# Side-chain substitutions in a nanobody facing the helix, strand and loop surface of a Variovorax DUF1488 protein

## The site and the starting design

The surface considered here asks a binder to satisfy opposite charges at close quarters. On the target, a helix carries acidic residues (D57, E63, D71) alongside basic R65, while Q60, A61, T64 and L68 add polar, small and greasy patches. A neighboring strand, R9 to Y12, offers backbone as well as side chains, and a loop contributes R50 and F52. A side chain that suits one part of this surface may be wrong a few residues away.

The target is a DUF1488 domain-containing protein from Variovorax, and the binder is a nanobody of 120 residues. Every structure and every change in binding described below was computed; none was measured in the laboratory. Residues are numbered sequentially along each chain, so the nanobody numbers follow no antibody scheme. Both chains have an F52, so the chain is always stated for it.

Target sequence: MEYDRDSTRLSYHGWEIRSHLTSASFDGTVAAGAMLYFEEACQCHIISCRQFANAGDAIQAIETRASLWIDDRESHPRTSYVEPSLLS

Starting design: QVQLQESGGGLVQAGGSLRLSCAASGSISTPNLMGWYRQAPGKQRELVAHSFRVGETDYADSVKGRFTISRDNAKNTVYLQMNSLKPEDTAVYYCNALIPNSRGELERYWGQGTQVTVSS

Predicted complex (target, then binder):
Amino acid sequence: MEYDRDSTRLSYHGWEIRSHLTSASFDGTVAAGAMLYFEEACQCHIISCRQFANAGDAIQAIETRASLWIDDRESHPRTSYVEPSLLS
Amino acid sequence: QVQLQESGGGLVQAGGSLRLSCAASGSISTPNLMGWYRQAPGKQRELVAHSFRVGETDYADSVKGRFTISRDNAKNTVYLQMNSLKPEDTAVYYCNALIPNSRGELERYWGQGTQVTVSS
């Protein structure tokens, strides 16, 4: 149980993704969650039940899902989704 | 500096197949995400497929069962096998990658695109 452990912090399009481990199972696998901050206020808490053999993979996986959540929220432009003229 | 290079596009008859490749180069770590988007003339760019570093994949509904994304992490390369192609698949296909940098930021990179044309 990791109540006060620091999360990793990763910036994405004006959001801050603060990831943390959520649990360790009997076999040593771990899962992660992330709190998604915008303007210093937590807007969403995502949790995954997917288990990984190591913390690095769990954190990397939830960070990637968080970035996709942020893209879908539409409050953040996908910056590489710039003017369609650059792509056509 | 990160660069994405696509290859494999071209002209093919409906029902045919193509395989796209995209290699990421530069002083990079393994990308968290690599994927393909496409854009037809006059339409919005849409997701085709994502390949996650940890082995997950996502597909647009319109390509499920016909397209397969895979990646080679040793080469930082993603592939898109496109089978049972339809004229509706005609588009410019863009590779993308999501890579963390040393400043704790996620950066998304795009290739220049490769044309796929499916004739009826």
């Amino acid at each position: 149980m990791e109540y006060d452990r620091d999360s990793t912090r990763l910036s994405y399009h004006g959001w801050e993704i603060r990831s943390h481990l959520t649990s360790a199972s009997f076999d040593g696998t771990v899962a992660a969650g992330a709190m998604l901050y915008f303007e210093e206020a937590c807007q969403c808490h995502i949790i995954s039940c997917r288990q990984f053999a190591n913390a690095g993979d769990a954190i990397q996986a939830i960070e990637t899902r968080a970035s996709l959540w942020i893209d879908d929220r539409e409050s953040h432009p996908r910056t590489s989704y710039v003017e369609p003229s650059l792509l056509s | 500096q990160v660069q994405l290079q696509e290859s494999g596009g071209g002209l093919v008859q409906a029902g045919g197949s193509l395989r796209l490749s995209c290699a990421a180069s530069g002083s990079i770590s393994t990308p968290n995400l690599m994927g393909w988007y496409r854009q037809a003339p006059g339409k919005q760019r849409e997701l085709v497929a994502h390949s996650f570093r940890v082995g997950e994949t996502d597909y647009a509904d319109s390509v499920k069962g016909r397209f397969t994304i895979s990646r080679d992490n040793a080469k930082n390369t993603v592939y898109l096998q496109m089978n049972s192609l339809k004229p509706e698949d005609t588009a410019v296909y863009y590779c993308n990658a999501l890579i963390p940098n040393s400043r704790g930021e996620l950066e998304r990179y795009w290739g220049q695109g490769t044309q796929v044309t499916v004739s009826s």

In the starting model, CDR1 and CDR2 lie over the target's helix and loop, and CDR3 runs beside the strand. Each variant below is compared with the best design so far, which at the outset is this one.

## V54Y + E105I

This variant places tyrosine at position 54 in CDR2 and isoleucine at position 105 in CDR3. Its predicted affinity falls, and the starting design is kept. V54 packs against the target's F52 and D57, and its backbone hydrogen-bonds to R50. Y54 instead packs on R50, F52 and A61, without that hydrogen bond. Nearby, N32 of the binder loses its contact with Q60, while R53 gains a hydrogen bond there. Tyrosine's extra bulk may disturb this part of the interface. Position 105 makes only marginal contact with L10 and S11 either way.

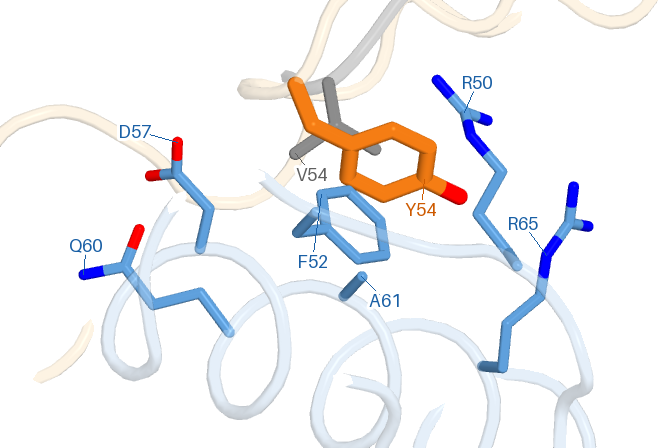
Close-up of V54Y, with the old side chain in gray, the new one in orange and the target's residues, including R50, F52, D57 and A61, in blue. The close-ups each come from a single predicted structure, whose polar contacts are dashed; the text goes by what most predictions agree on, which may be fewer bonds.

## N32F + L33F

Here two neighboring CDR1 residues both become phenylalanine. The variant is predicted to impair binding severely, so neither substitution is carried forward. In the starting design, N32 packs on the target's Q60 and hydrogen-bonds to it, while L33 rests against T64 and L68. The new side chains cannot be placed reliably in the model, so their contacts remain unknown. One likely factor is that phenylalanine's side chain cannot form the hydrogen bonds available to asparagine, though the two changes are not separated.

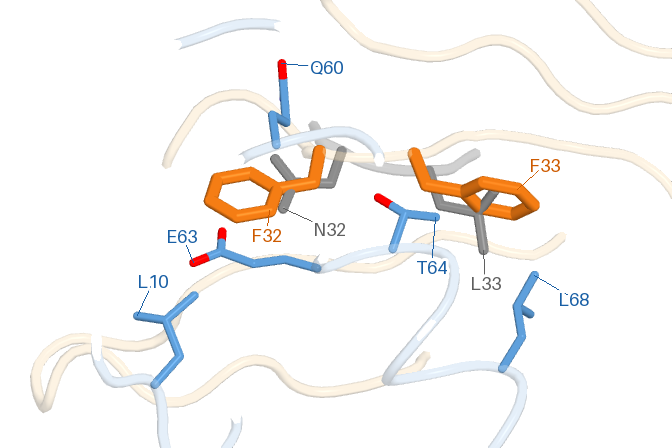
Close-up of N32F and L33F, with the target's Q60, T64 and L68 among the residues drawn.

## L98P

This single substitution replaces a CDR3 leucine with proline. Predicted affinity falls by a large margin, and L98 stays. The leucine packs against Y12 on the target's strand. For P98 the model offers no dependable position. A plausible reading is that the smaller proline gives up greasy surface that leucine presents to the tyrosine.

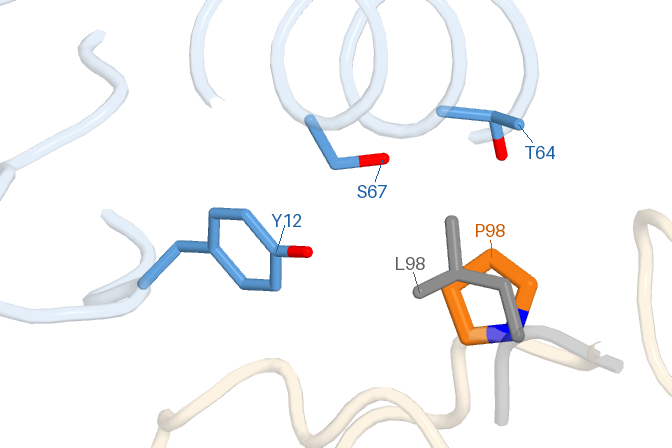
Close-up of L98P beside the target's Y12, T64 and S67.

## H50N

In CDR2, histidine 50 becomes asparagine. Predicted affinity is essentially level with that of the best design so far, which is retained. H50 packs on the target's L68, and the smaller N50 only grazes it. That contact probably contributes little to the predicted binding.

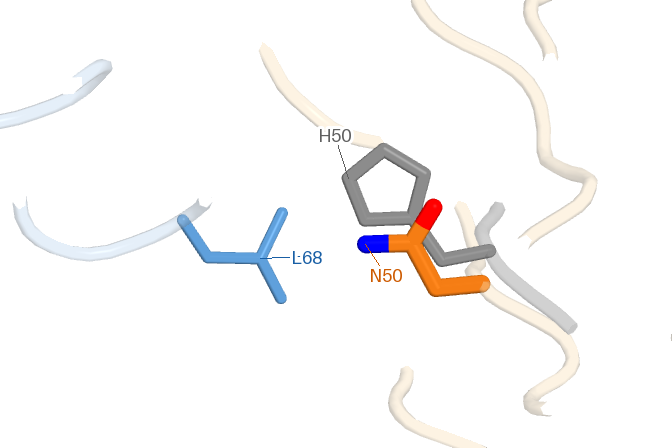
Close-up of H50N with the target's L68.

## D58Y + E105D

This variant exchanges an aspartate in CDR2 for tyrosine and shortens an acidic side chain in CDR3. It is predicted to bind less well, and the best design so far stands. D58 forms a salt bridge with the target's R65; E105 has only slight contact with L10 and S11. Neither replacement is modelled with confidence. Tyrosine is much bulkier than aspartate and may be hard to accommodate at 58, but the pairing leaves each residue's share open.

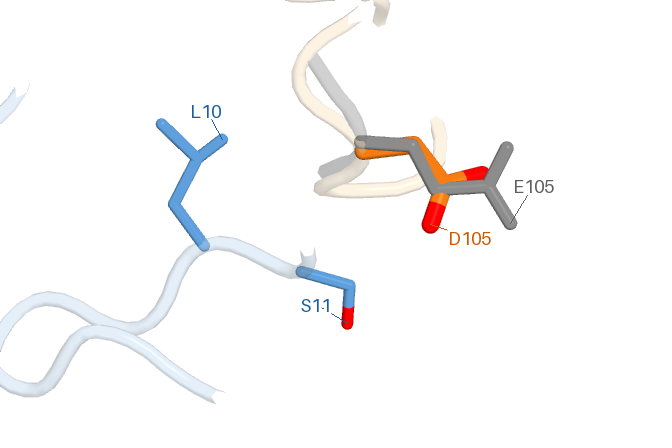
Close-up of E105D near the target's L10 and S11.

## E56P

Glutamate 56, in CDR2, is replaced by proline. The substitution is predicted to impair binding and is not kept. E56 packs on the target's R50 and forms salt bridges with both R50 and R65. P56 still packs on R50, but both salt bridges disappear. Because this change stands alone, the loss of negative charge facing two arginines is a reasonable explanation.

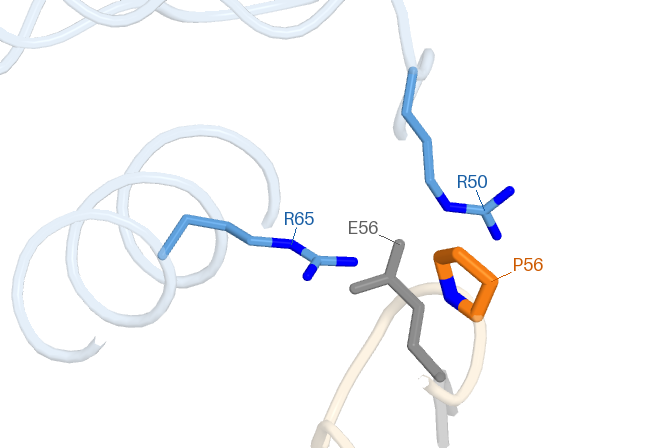
Close-up of E56P with the target's R50 and R65.

## V54P + G104D

Proline enters CDR2 at position 54, and aspartate replaces a CDR3 glycine. Predicted affinity falls, leaving the starting design in place. P54 still packs on the target's F52 and D57 but lacks the backbone hydrogen bond to R50. D104 preserves the backbone-to-backbone hydrogen bond that G104 makes with S11. Elsewhere, a hydrogen bond to Q60 passes from N32 to R53. These contacts do not show which substitution is responsible.

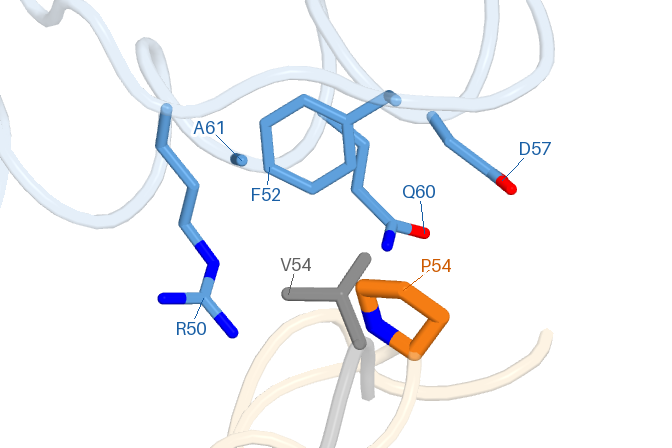
Close-up of V54P with the target's R50, F52, D57, Q60 and A61.

## F52Y + R108L

The binder's F52, in CDR2, gains a hydroxyl group as tyrosine, and R108, in CDR3, becomes leucine. Predicted affinity drops steeply, and both original residues remain. The binder's F52 packs across T64, R65 and L68 of the target, whereas R108 forms a salt bridge with D71. Neither new side chain has a trustworthy position. Leucine has no charge to offer D71, which may account for part of the fall, but the effect of F52Y cannot be separated from it.

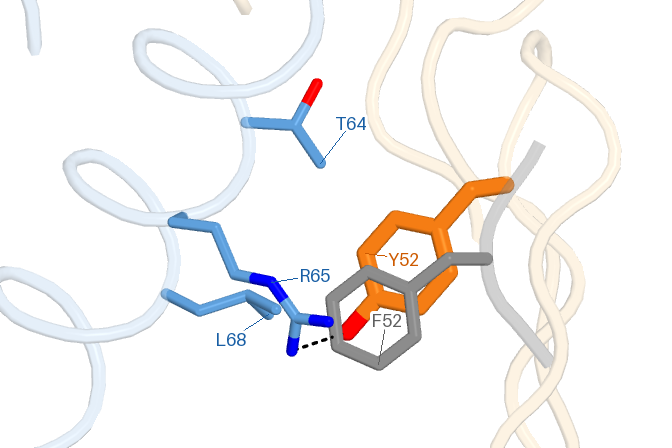
Close-up of F52Y with the target's T64, R65 and L68.

## F52D

The same CDR2 phenylalanine now becomes aspartate. Predicted affinity is about the same, so the substitution is not adopted. The aromatic packing on T64, R65 and L68 gives way to a salt bridge between D52 and the target's R50. Two other contacts vanish: N32's hydrogen bond to Q60 and D58's salt bridge with R65. The new charge pairing may offset what is lost.

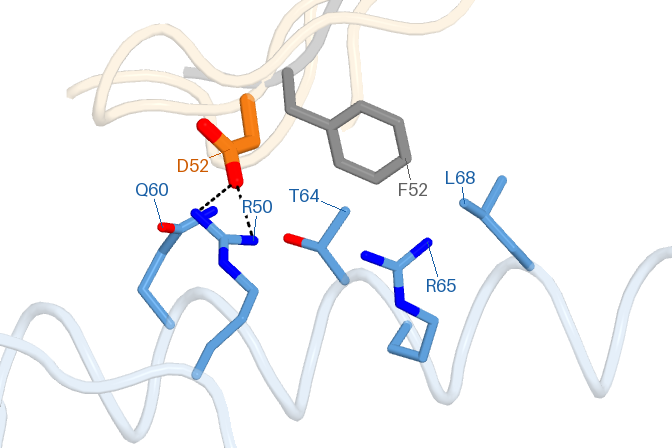
Close-up of F52D with the target's R50, Q60, T64, R65 and L68.

## E56Y + D58Y

Two acidic CDR2 residues become tyrosine together. The variant is predicted to bind far more weakly, and both acids are retained. In the starting design, E56 pairs with the target's R50 and R65, and D58 pairs with R65. The tyrosines have no reliable modelled placement. Removing negative charge opposite the two arginines probably hurts, as E56P also suggests, although D58's share is unresolved.

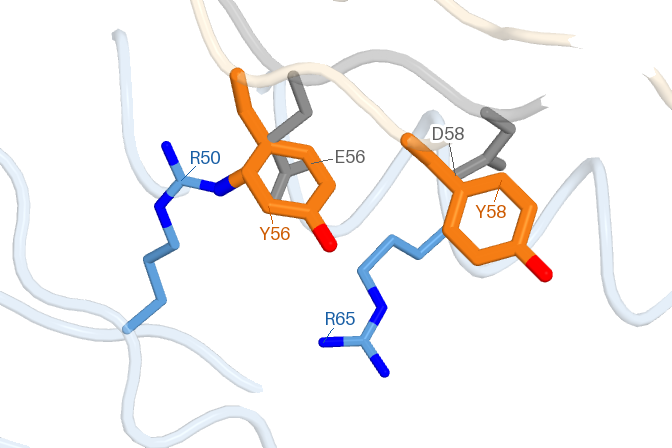
Close-up of E56Y and D58Y with the target's R50 and R65.

## V54I + E56Y

Valine 54 grows slightly to isoleucine while glutamate 56 becomes tyrosine, both in CDR2. Predicted affinity again falls a long way, and the best design so far does not change. V54 contacts the target's R50, F52 and D57; E56 holds R50 and R65 through salt bridges. The model does not settle where either new side chain sits. The missing glutamate charge is a likely contributor, but I54 cannot be cleared of blame.

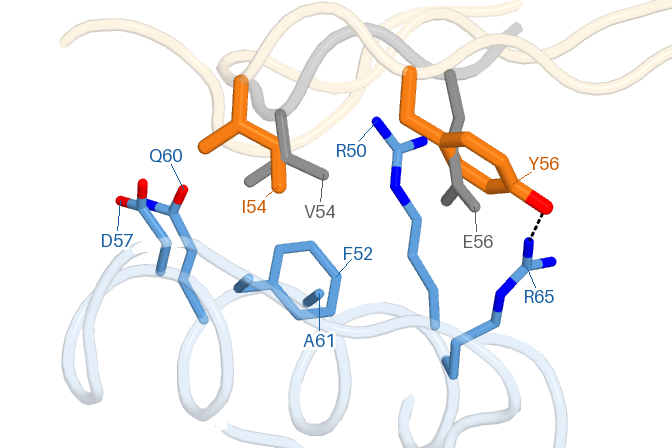
Close-up of V54I and E56Y with the target's R50, F52, D57 and R65 among the residues drawn.

## D58N + L106I

Asparagine replaces aspartate 58 in CDR2, and isoleucine replaces leucine 106 in CDR3. The pair is predicted to leave binding roughly where it was, and it is not carried forward. N58 has no lasting contact with the target, so the salt bridge to R65 is gone, as is the packing of the binder's F52 on R65. I106 reproduces L106's contacts: packing on L10 and Y12, plus a backbone-to-backbone hydrogen bond with S11. Isoleucine's similar size and greasy character may explain why it fits.

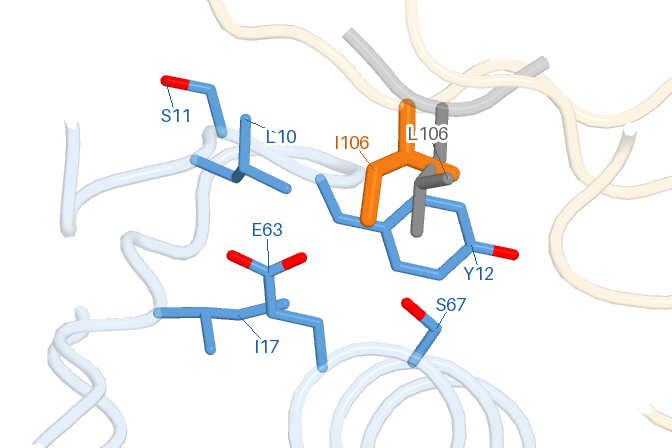
Close-up of L106I with the target's L10, S11 and Y12 among the residues drawn.

## L33Y + G104N

This variant puts tyrosine at position 33 in CDR1 and asparagine at position 104 in CDR3. Predicted affinity declines, and the starting residues stay. Y33 still packs on the target's T64 and L68, and N104 keeps the backbone hydrogen bond with S11. The visible losses lie nearby: N32's hydrogen bond to Q60 and H50's packing on L68. They do not clearly explain the result or assign it to one substitution.

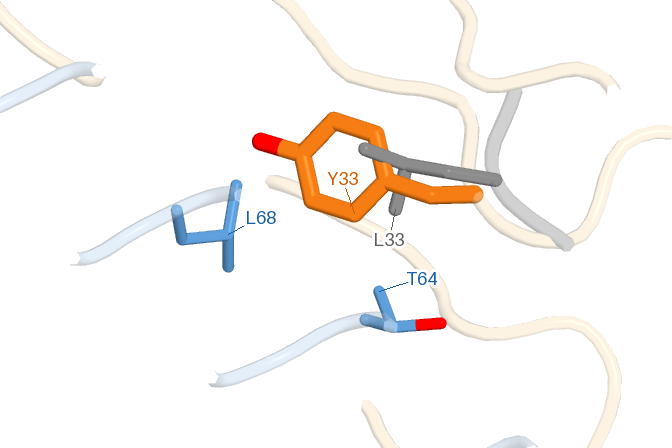
Close-up of L33Y with the target's T64 and L68.

## V54G + E56N

In CDR2, glycine replaces valine 54 and asparagine replaces glutamate 56. The variant is predicted to impair binding greatly, and neither change is kept. V54's packing on the target's F52 and D57 and E56's salt bridges with R50 and R65 are both at stake, but the new residues cannot be placed with confidence. Asparagine is polar yet uncharged, so it cannot replace glutamate's salt bridges; that probably matters, alongside an unknown contribution from G54.

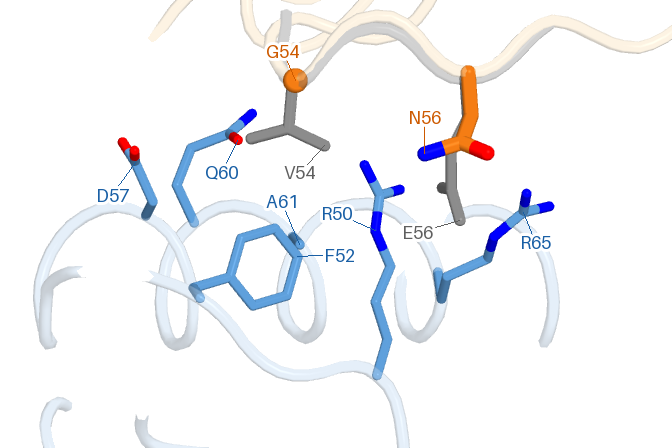
Close-up of V54G and E56N, laid onto the earlier design's pose, with the target's R50, F52, D57 and R65 among the residues drawn.

## L33I + D58K

Isoleucine replaces leucine 33 in CDR1, and lysine reverses the charge at position 58 in CDR2. Predicted affinity falls, so the best design so far is unchanged. I33 maintains the packing on the target's T64 and L68. K58 finds no stable partner, and R65 also loses its packing with the binder's F52 and its salt bridge with E56. Repulsion between lysine and the nearby arginine is a plausible cause, though L33I is not tested separately.

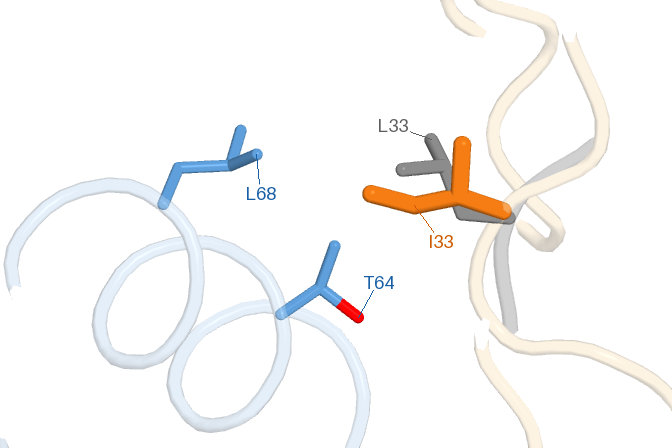
Close-up of L33I with the target's T64 and L68.

## F52Y + R53S

Two adjacent CDR2 residues change: the binder's F52 to tyrosine and R53 to serine. The variant is predicted to bind less well, and both originals are retained. The binder's F52 packs on T64, R65 and L68 of the target, while R53 packs on Q60. The replacements have no clear modelled position. Serine is much shorter than arginine and may not reach Q60, but the contribution of F52Y is again unresolved.

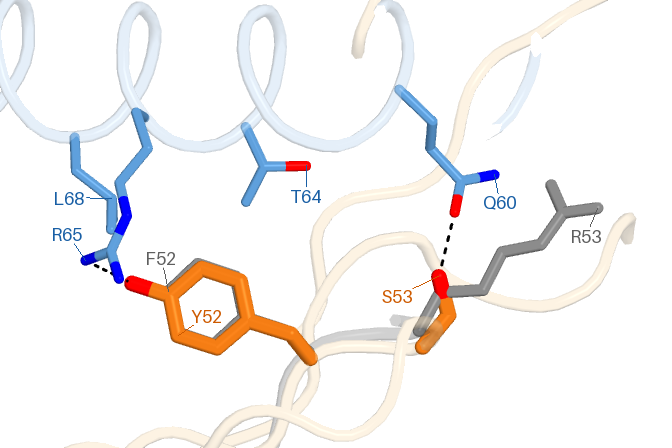
Close-up of F52Y and R53S with the target's Q60, T64, R65 and L68.

## G104R

Arginine replaces glycine 104 in CDR3. The substitution is predicted to improve binding, and this variant becomes the best design so far, carrying R104 forward. G104 contributes a backbone-to-backbone hydrogen bond with S11 on the target's strand. R104 keeps it, and its side chain adds a hydrogen bond to the backbone of R9. That added polar contact, impossible for glycine's missing side chain, probably supports the gain.

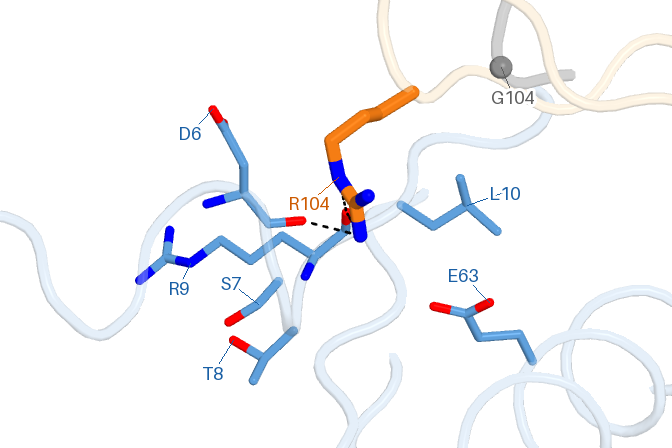
Close-up of G104R with the target's R9 and L10 among the residues drawn.

## N32R + V54T

Added to the design with R104, this variant places arginine at position 32 in CDR1 and threonine at position 54 in CDR2. Predicted affinity rises, and both substitutions are carried forward. N32 packs on and hydrogen-bonds to the target's Q60; R32 keeps the packing and forms a salt bridge with E63. T54 retains V54's packing on F52 and D57 of the target and adds A61, but the backbone hydrogen bond to R50 is lost. R53 gains a salt bridge with D57 and a hydrogen bond to Q60. The new pairing of opposite charges is a likely benefit, though the two substitutions are not separated.

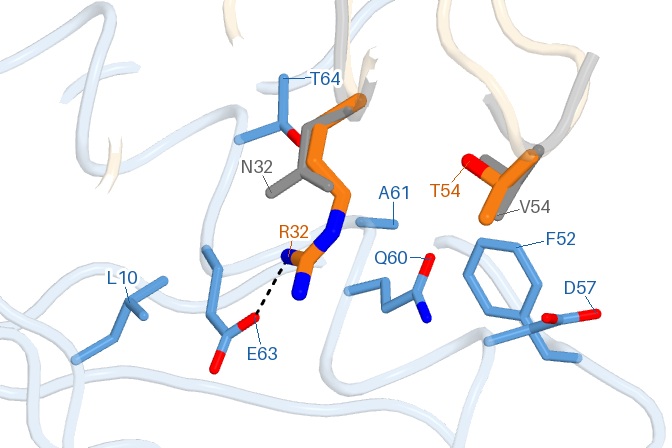
Close-up of N32R and V54T with the target's F52, D57, Q60, A61 and E63 among the residues drawn.

## E105Y

Tyrosine replaces glutamate 105 in CDR3 of the design carrying R32, T54 and R104. The variant is predicted to impair binding, and E105 remains. E105 has only marginal contact with the target's L10 and S11, whereas Y105 packs more fully on S11. The contacts therefore do not explain the result: more contact here does not bring better predicted binding.

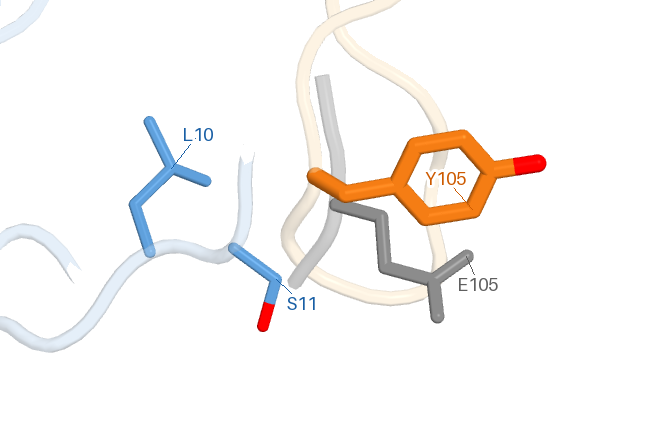
Close-up of E105Y with the target's L10 and S11.

## The final design

The best design overall combines N32R, V54T and G104R. Its predicted affinity is far higher than that of the starting design, and its modelled interface carries moderate confidence.

Final design: QVQLQESGGGLVQAGGSLRLSCAASGSISTPRLMGWYRQAPGKQRELVAHSFRTGETDYADSVKGRFTISRDNAKNTVYLQMNSLKPEDTAVYYCNALIPNSRRELERYWGQGTQVTVSS

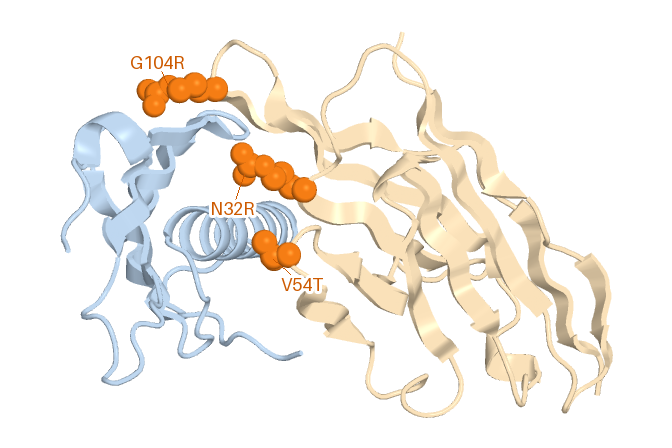
The whole final complex, with the target in pale blue, the binder in pale orange and the side chains that differ from the starting design, R32, T54 and R104, as orange spheres.

## What this target wants from a binder

The predictions favor matching charge to each part of the surface. Near the target's R50 and R65, position 56 wants glutamate: proline alone lowers predicted affinity, and tyrosine and asparagine appear only in variants that fare much worse. Position 58 is less strict. Asparagine is tolerated alongside L106I, but tyrosine and lysine both occur in weaker combinations, so bulk or positive charge there is best avoided.

Basic side chains suit other positions. Arginine at 104 has the clearest support, since it was tested alone; aspartate and asparagine there appear only in losing pairs. Arginine at 32 can face E63, and threonine at 54 packs well, but their gain is shared. Keeping R53 near D57 and Q60, and R108 near D71, is also favored, although their replacements were tested only in pairs.

Greasy contacts need a suitable shape. Leucine at 98 is strongly preferred to proline beside Y12, while leucine or isoleucine appears acceptable at 106. Leucine at 33 is the safer choice, as phenylalanine, tyrosine and isoleucine all occur in losing pairs. Position 50 tolerates asparagine. At 52, phenylalanine and aspartate are predicted to be about equal, and tyrosine has appeared only in losing pairs.

Finally, position 105 is best left as glutamate: tyrosine alone lowers predicted affinity despite its added contact, and isoleucine and aspartate occur only in weaker pairs. Here, the partner and character of a contact seem to matter more than the amount of surface covered.